Side-chain swaps in a nanobody against a Robinsoniella ferritin/DPS protein

The target is a ferritin/DPS domain-containing protein from Robinsoniella.

Target sequence: MMQNNSGSTRPVANPDPYPPIKVSRKNPYYAEMLYPAIRAQESEMTAITTYLYQHWILSDRFSDLGKTLMAISKVEMFHLYTIGELITMLGGDPKLANNACECWNADAIDYCQEVHHILAANIASEEGAAAFYQQTAKEIKDPCVSAVLNRLALDEILHVQIFREFLESDKRSV

Starting nanobody, numbered sequentially rather than by an antibody scheme: DVQLQASGGGSVQAGGSLRLSCVASQNVLKNYPAGWYRQVPGSQRERVALIGSDGARYAGSVEGRFTISRDNAKNSIYLQMNNLKPEDSAVYYCRADTRRFYWGQGTQVTVSS

Predicted structure:
Amino acid sequence: MMQNNSGSTRPVANPDPYPPIKVSRKNPYYAEMLYPAIRAQESEMTAITTYLYQHWILSDRFSDLGKTLMAISKVEMFHLYTIGELITMLGGDPKLANNACECWNADAIDYCQEVHHILAANIASEEGAAAFYQQTAKEIKDPCVSAVLNRLALDEILHVQIFREFLESDKRSV
Amino acid sequence: DVQLQASGGGSVQAGGSLRLSCVASQNVLKNYPAGWYRQVPGSQRERVALIGSDGARYAGSVEGRFTISRDNAKNSIYLQMNNLKPEDSAVYYCRADTRRFYWGQGTQVTVSS
Repeated sequence: MMQNNSGSTRPVANPDPYPPIKVSRKNPYYAEMLYPAIRAQESEMTAITTYLYQHWILSDRFSDLGKTLMAISKVEMFHLYTIGELITMLGGDPKLANNACECWNADAIDYCQEVHHILAANIASEEGAAAFYQQTAKEIKDPCVSAVLNRLALDEILHVQIFREFLESDKRSV
Repeated sequence: DVQLQASGGGSVQAGGSLRLSCVASQNVLKNYPAGWYRQVPGSQRERVALIGSDGARYAGSVEGRFTISRDNAKNSIYLQMNNLKPEDSAVYYCRADTRRFYWGQGTQVTVSS
């Protein structure tokens, strides 16, 4: 199970338990609605890899942020796992390629190294992820799937708050 | 900077047809699920059609009358609306479903009795 064990001193996942990863029945239409979470430029795979990169380039100068980025990347790994399980149960294919058969690749990663840009971009990405999960949960009529998506959104909302705290701390350290 | 532009709305008598078009500034309609939504004043937007990698799906109220299609070369999706009824009157919006939802501007469809 996902744990906050990356050396971060702050929780990086919402304290509510994750609901069971279940579907009420096969529904490839609902699988289609979930594909952006794993296939898009702003997908869970992109979040994982971008936060790992940022951890590697920021940890010497920004130790707490670096540890926090690693911890958050592990939460995003759990999100990727969860969505892949749902897609499979719904009768979809969790491959990391878009509808035009273009594979996910490292062009999705934001390689910017400037900390203010990093925090602002991460906030925007996490806000988008939360909104995606919330809206998709509202549109899906499978209560098992909707419950999972709403719970994942809580993690993304927490990540927005965390990155905003770092951004405010950066502004004060002028 | 994804921009969607919906067009093709207008006024028609009941039983008539209209074809809506939506063009994207980037390949989002080719690469991701996309759909058509409609809204009457005071109500939430409702999905009427979705097209993805596994084909098209429709709301029950429009099935057999509406057809969604995609032209990847033109970065476009379409909604062919046949046998229109007064209850189909609404503002119609296209949407591309990346991790962000990109909405087109609405196009008004009005069906007279």

All structures and effects on binding described here are computed predictions, not laboratory measurements.

The first design, G52Y in CDR2, is computed to be strongly unfavorable. The glycine only grazes target residues E32 and N99, and with tyrosine in its place the nanobody has no reliable predicted pose. The ring probably cannot fit so close to the target, or the loop may need the backbone freedom of glycine. The starting design remains the incumbent, the best so far.

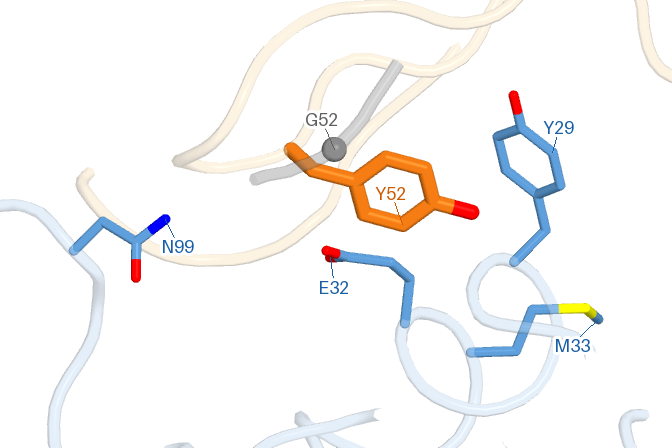
G52Y near target Y29, E32, M33 and N99, with the old side chain in gray, the new one in orange and target residues in blue. Throughout, dashed lines are the polar contacts of just the one model drawn; only those that persist from model to model count as bonds in the text.

R57F, also in CDR2, is computed to be favorable. Arginine rests against target Y29 alone, whereas phenylalanine lies against P28, Y29 and E32. A flat, nonpolar ring plausibly covers the proline and tyrosine of this helical patch better than a flexible, charged chain does. This design becomes the incumbent, and F57 is carried forward.

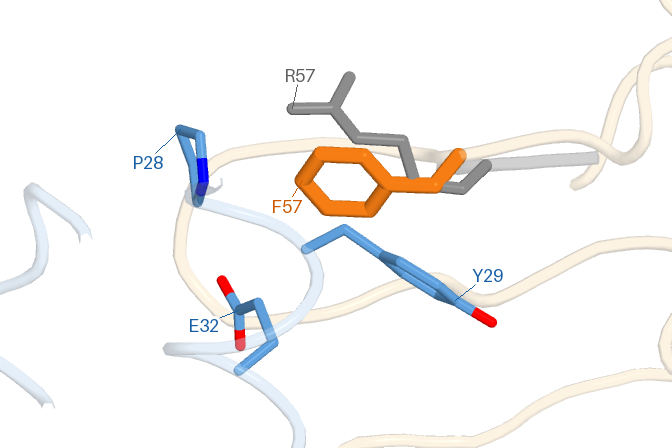
R57F with target P28, Y29 and E32.

Combining Y32M in CDR1, G52S in CDR2 and R99P in CDR3 is computed to be very unfavorable, and no dependable pose emerges. In the incumbent, binder Y32 touches target A40. Binder R99 lies along target P36, A37, A40, E42, A129 and F132, hydrogen-bonds to the target backbone and forms a salt bridge with E44. Proline could reproduce little of this, but the design also replaces G52, so the loss cannot be assigned to one swap.

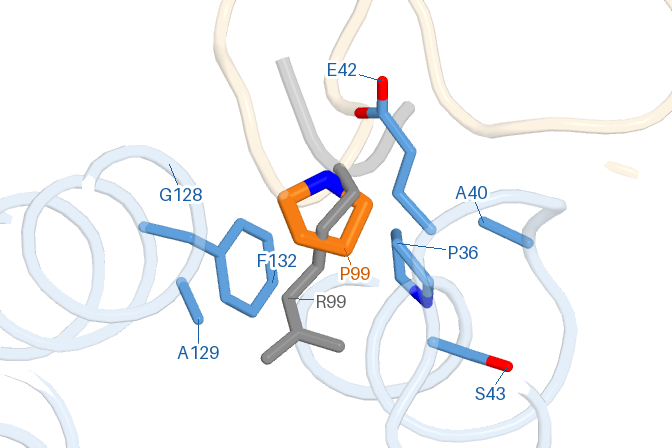
R99P with target P36, A40, E42, S43, G128, A129 and F132.

N31E in CDR1, together with D54M and F57L in CDR2, gives an unfavorable prediction. Binder E31 keeps the contact with target N98 and gains a backbone hydrogen bond to N99, but brings a negative charge close to E102. Binder M54 removes a similar repulsion with target E32 and touches P28, while giving up a backbone hydrogen bond to E32. Of the target residues the phenylalanine covered, L57 reaches only Y29. Any of these drawbacks could contribute.

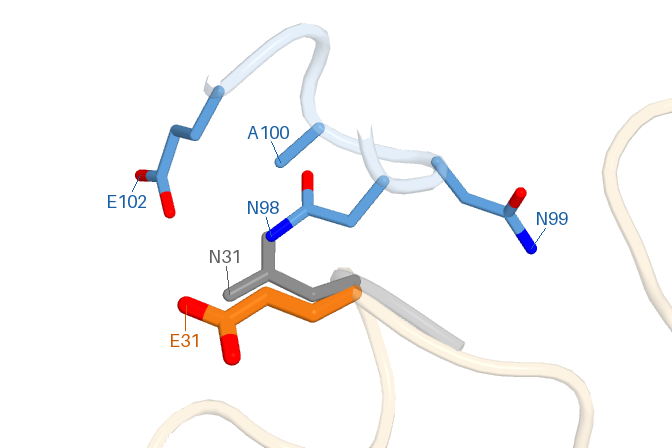
N31E with target N98, N99, A100 and E102.

The conservative swap R95K, at the base of CDR3, is computed to be unfavorable. Arginine forms a salt bridge with target E139, which lysine hardly reaches. New contacts from binder Y37 to target E139 and from binder K30 to target E102 do not compensate. Positive charge alone seems insufficient here, perhaps because the bridge needs arginine's length and broad guanidinium group.

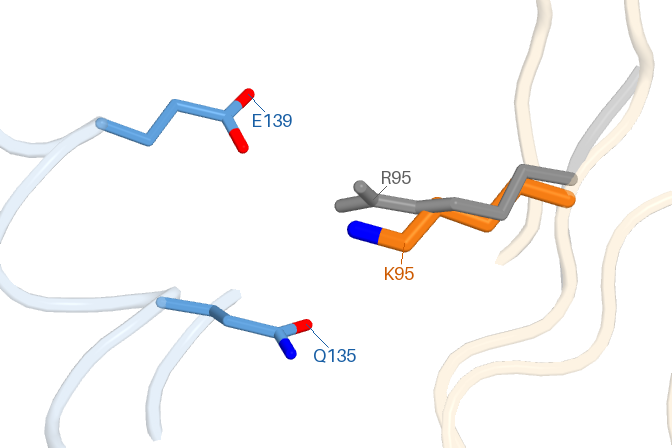
R95K with target Q135 and E139.

A design carrying N31L, D54S and R99M is computed to be favorable. Binder L31 stays against target N98 and adds backbone hydrogen bonding to N99. Binder S54 keeps the backbone bond to target E32 and replaces a close pairing of negative charges with a further hydrogen bond. Binder M99 gives up the salt bridge with target E44 but settles among P36, A37, E42, A129, F132 and Y133, a largely nonpolar pocket that should suit methionine. Nearby, binder T98 gains a hydrogen bond to target E42. The swaps cannot be credited separately, and all three pass into the new incumbent.

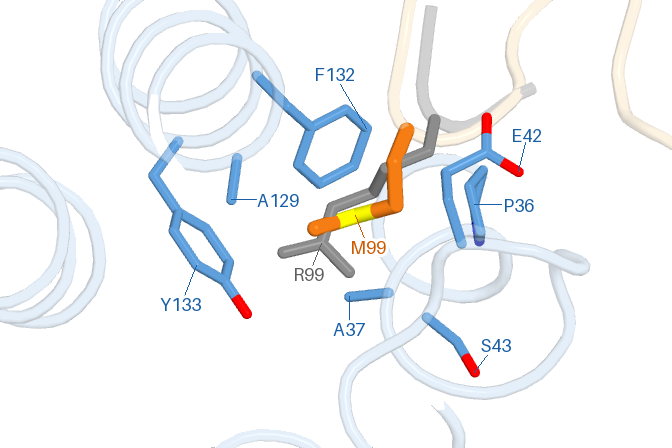
R99M with target P36, A37, E42, S43, A129, F132 and Y133.

A56P in CDR2 is computed to be essentially neutral. Neither alanine nor proline makes a lasting contact with the target, and the loop appears to tolerate the stiffer residue without profiting from it. The incumbent keeps A56.

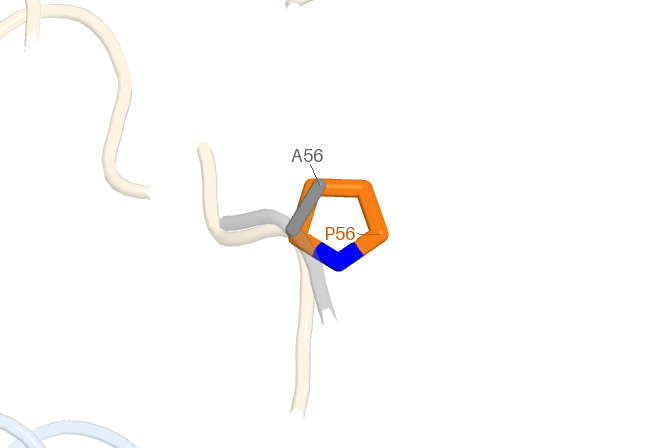
A56P, with no target residue near enough to be drawn.

For L50S and G52S in CDR2 with T98I in CDR3, the prediction is strongly unfavorable, with no trustworthy placement of the nanobody. Serine is too small to reproduce the packing of binder L50 on target Y29 and E32, and isoleucine lacks the hydroxyl that binder T98 offers to target E42. With G52 replaced as well, the causes cannot be separated.

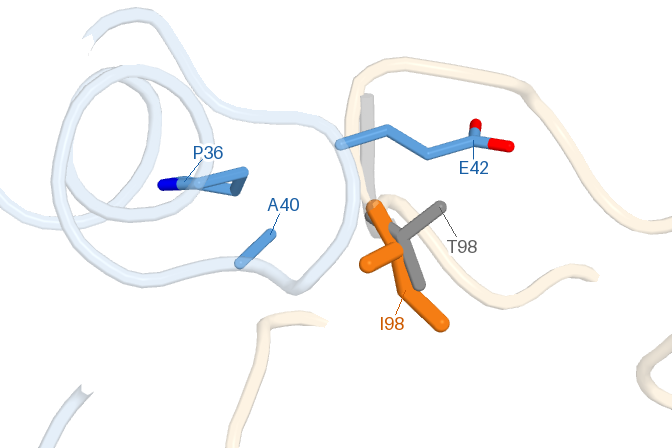
T98I with target P36, A40 and E42.

T98L on its own is computed to be highly unfavorable. The hydrogen bond to target E42 disappears, and leucine only brushes P36, A40 and F132. The neighboring binder residue M99 also loses its backbone bond to E42. This suggests that the small, polar threonine both engages the glutamate and helps seat CDR3 against the target.

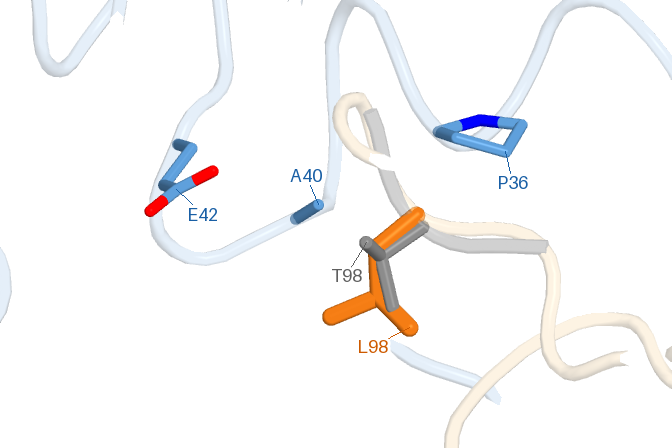
T98L with target P36, A40 and E42.

Another single CDR3 swap, F101I, is also computed to be very unfavorable. Isoleucine touches target F132 and Q135 just as phenylalanine does, so the local contacts do not explain the loss. Farther away, binder L31 loses its hold on target N98 and N99, although other contacts form. The aromatic ring may help set the orientation of the whole nanobody.

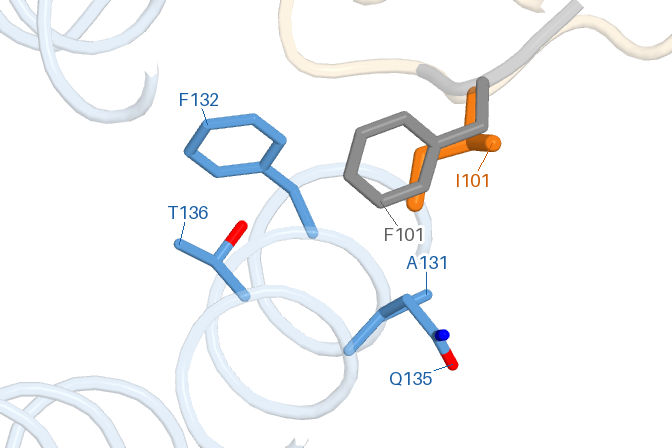
F101I with target A131, F132, Q135 and T136.

L31F, S54E and Y102F together are computed to be unfavorable. Binder F31 keeps its backbone bonds and extends its packing from target N98 to A100 and E102, while binder position 102, in CDR3, has no persistent contact in either form. Binder E54 trades one of serine's hydrogen bonds for a negative charge beside target E32, and binder M99 loses its backbone bond to target E42. The repulsion is a plausible cause, though this design does not isolate it.

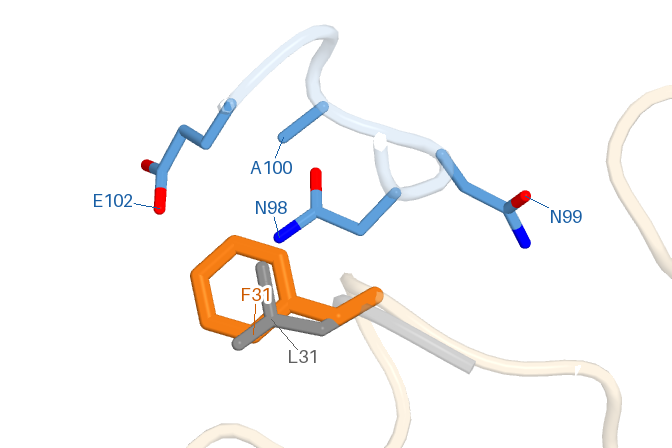
L31F with target N98, N99, A100 and E102.

The combination of G52N, S53T and R95Y is computed to be strongly unfavorable and yields no reliable pose. It alters binder S53, which hydrogen-bonds to target E32, and removes the charge that pairs with target E139. As in every other design lacking G52, the pose is unresolved, which points to the glycine without clearing the other swaps.

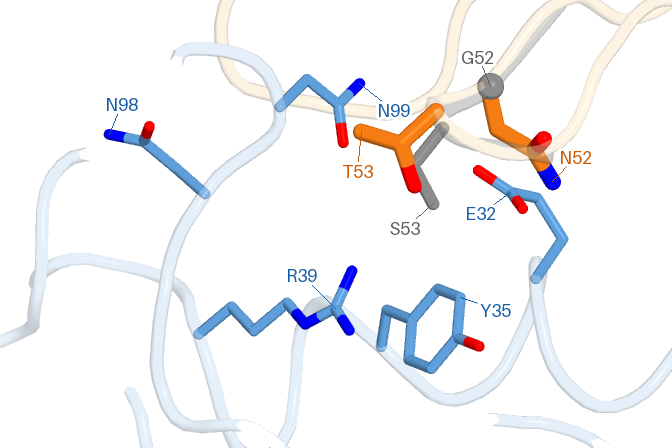
S53T and G52N, laid onto the incumbent's pose, with target E32, Y35, R39, N98 and N99.

S53T with F57G and T98N likewise has a very unfavorable prediction. Binder T53 preserves the bonds to target E32, adds one to R39 and touches N99, so it looks locally acceptable. Glycine at 57, however, leaves the target's P28 and Y29 patch almost bare. Asparagine at 98, though polar, does not recover the hydrogen bond to target E42, and the backbone bond from binder M99 goes too. These losses seem the likelier explanation.

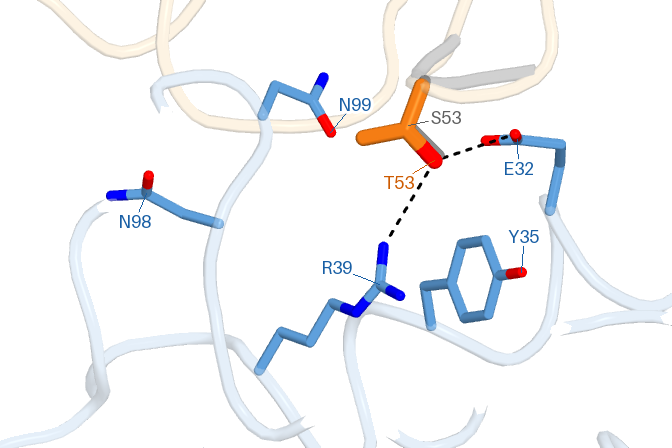
S53T with target E32, Y35, R39, N98 and N99.

A design with S53K, R95G and F101L is computed to be highly unfavorable, and its position on the target is uncertain. It puts a long chain in place of a serine bonded to target E32, deletes the side chain that bridges to E139 and removes the ring lying on F132 and Q135. Earlier single swaps at binder positions 95 and 101 were already costly, so little can be concluded about the lysine.

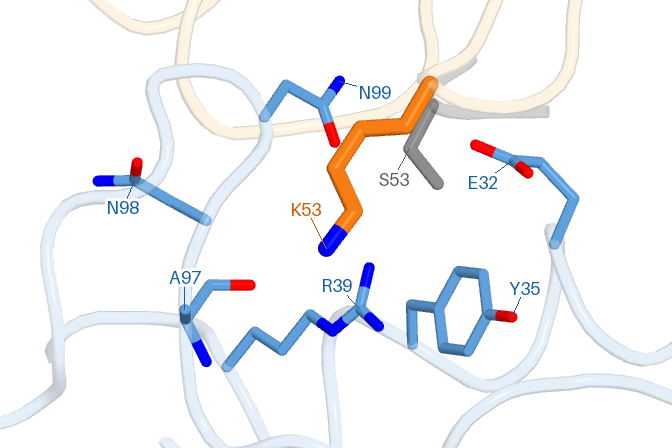
S53K, laid onto the incumbent's pose, with target E32, Y35, R39, A97, N98 and N99.

L50V is computed to be strongly unfavorable, despite the similarity of the two side chains. Valine still touches target Y29 but no longer reaches E32. The binder's framework residue R47 also loses its hydrogen bond to target Y29, its packing on M33 and its salt bridge with E139. Leucine's extra length apparently supports this wider set of contacts.

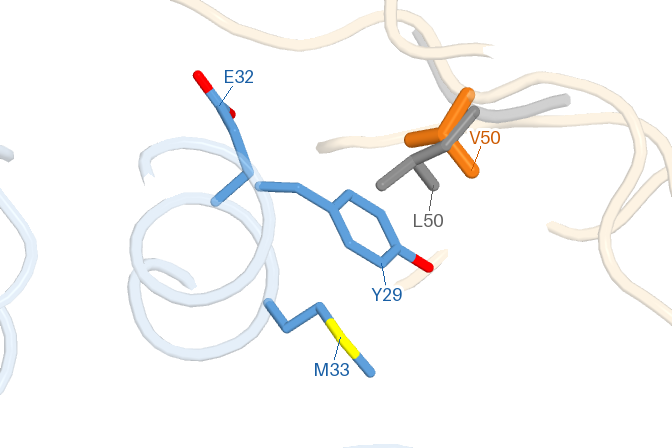
L50V with target Y29, E32 and M33.

Together, L31N, T98Y and M99F are computed to be very unfavorable. Returning to asparagine at 31 forfeits the backbone bonds to target N99. Binder Y98 rests on target A40 and Q41 without bonding to E42. Binder F99 occupies the methionine's pocket and also reaches target S43 and E44, but lacks the backbone bond to E42. The broader packing seems not to repay the lost hydrogen bonds, though each swap's share is unknown.

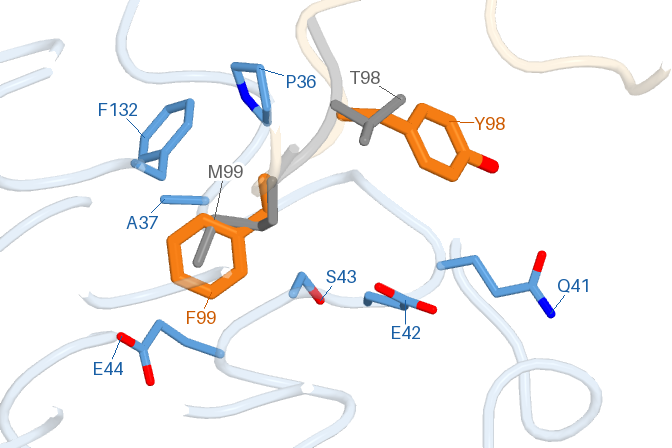
M99F and T98Y with target P36, A37, Q41, E42, S43, E44 and F132.

F57L, this time alone, is computed to be strongly unfavorable. Leucine keeps target Y29 but releases P28 and E32, and binder R47 and L50 both lose their contacts with Y29. Hydrophobicity is evidently not enough, and the breadth of the ring probably helps hold the surrounding residues on this helix.

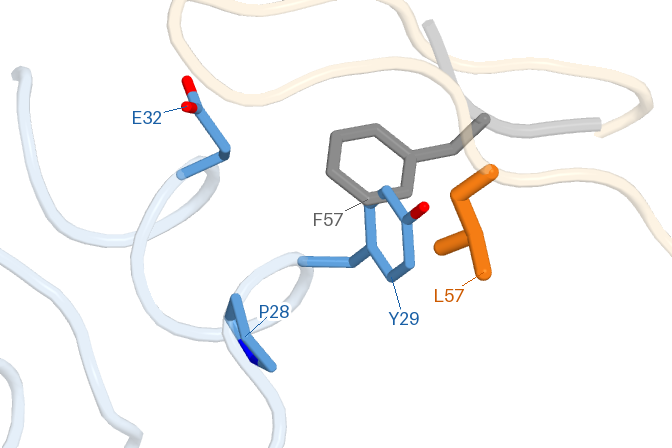
F57L with target P28, Y29 and E32.

For L31Y, the computed effect is about neutral. Tyrosine keeps the packing on target N98 and one backbone bond to N99, loses the other, and adds packing on A100 and E102 with a hydrogen bond to E102. Gains and losses may balance at this position, and the incumbent keeps L31.

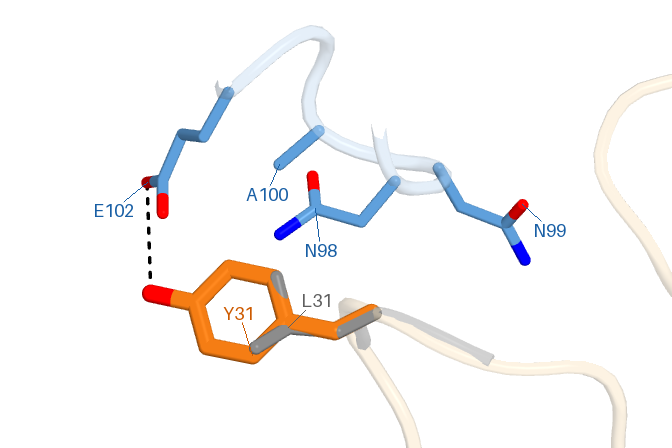
L31Y with target N98, N99, A100 and E102.

The best design overall is therefore the incumbent carrying N31L, D54S, R57F and R99M. It is computed to be far more favorable than the starting nanobody, and its interface is predicted with confidence.

Final sequence: DVQLQASGGGSVQAGGSLRLSCVASQNVLKLYPAGWYRQVPGSQRERVALIGSSGAFYAGSVEGRFTISRDNAKNSIYLQMNNLKPEDSAVYYCRADTMRFYWGQGTQVTVSS

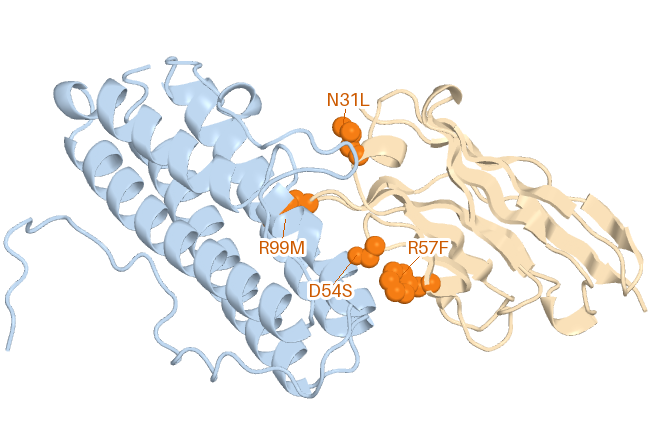
The final complex, with the target in pale blue, the binder in pale orange and the side chains that differ from the start as orange spheres.

Against the target helix bearing P28, Y29 and E32, the predictions favor an aromatic ring at binder position 57, leucine at 50 and glycine at 52. The best design meets target E32 with small hydroxyl side chains at 53 and 54, and target E139 with arginines at 47 and 95. In CDR3, the predictions favor threonine at 98 to bond with target E42 and phenylalanine at 101 against F132 and Q135. Methionine at 99 fits the pocket around target A37, A129, F132 and Y133, although its benefit is seen only in combination. Binder position 31 accepts leucine or tyrosine, with its backbone bonded to target N99, and position 56 tolerates proline.

The predictions argue against replacing binder G52 or T98 and, less directly, against placing acidic side chains near target E32 or E102. They also disfavor smaller substitutes at binder positions 50, 57, 95 and 101, even when charge or hydrophobic character is preserved.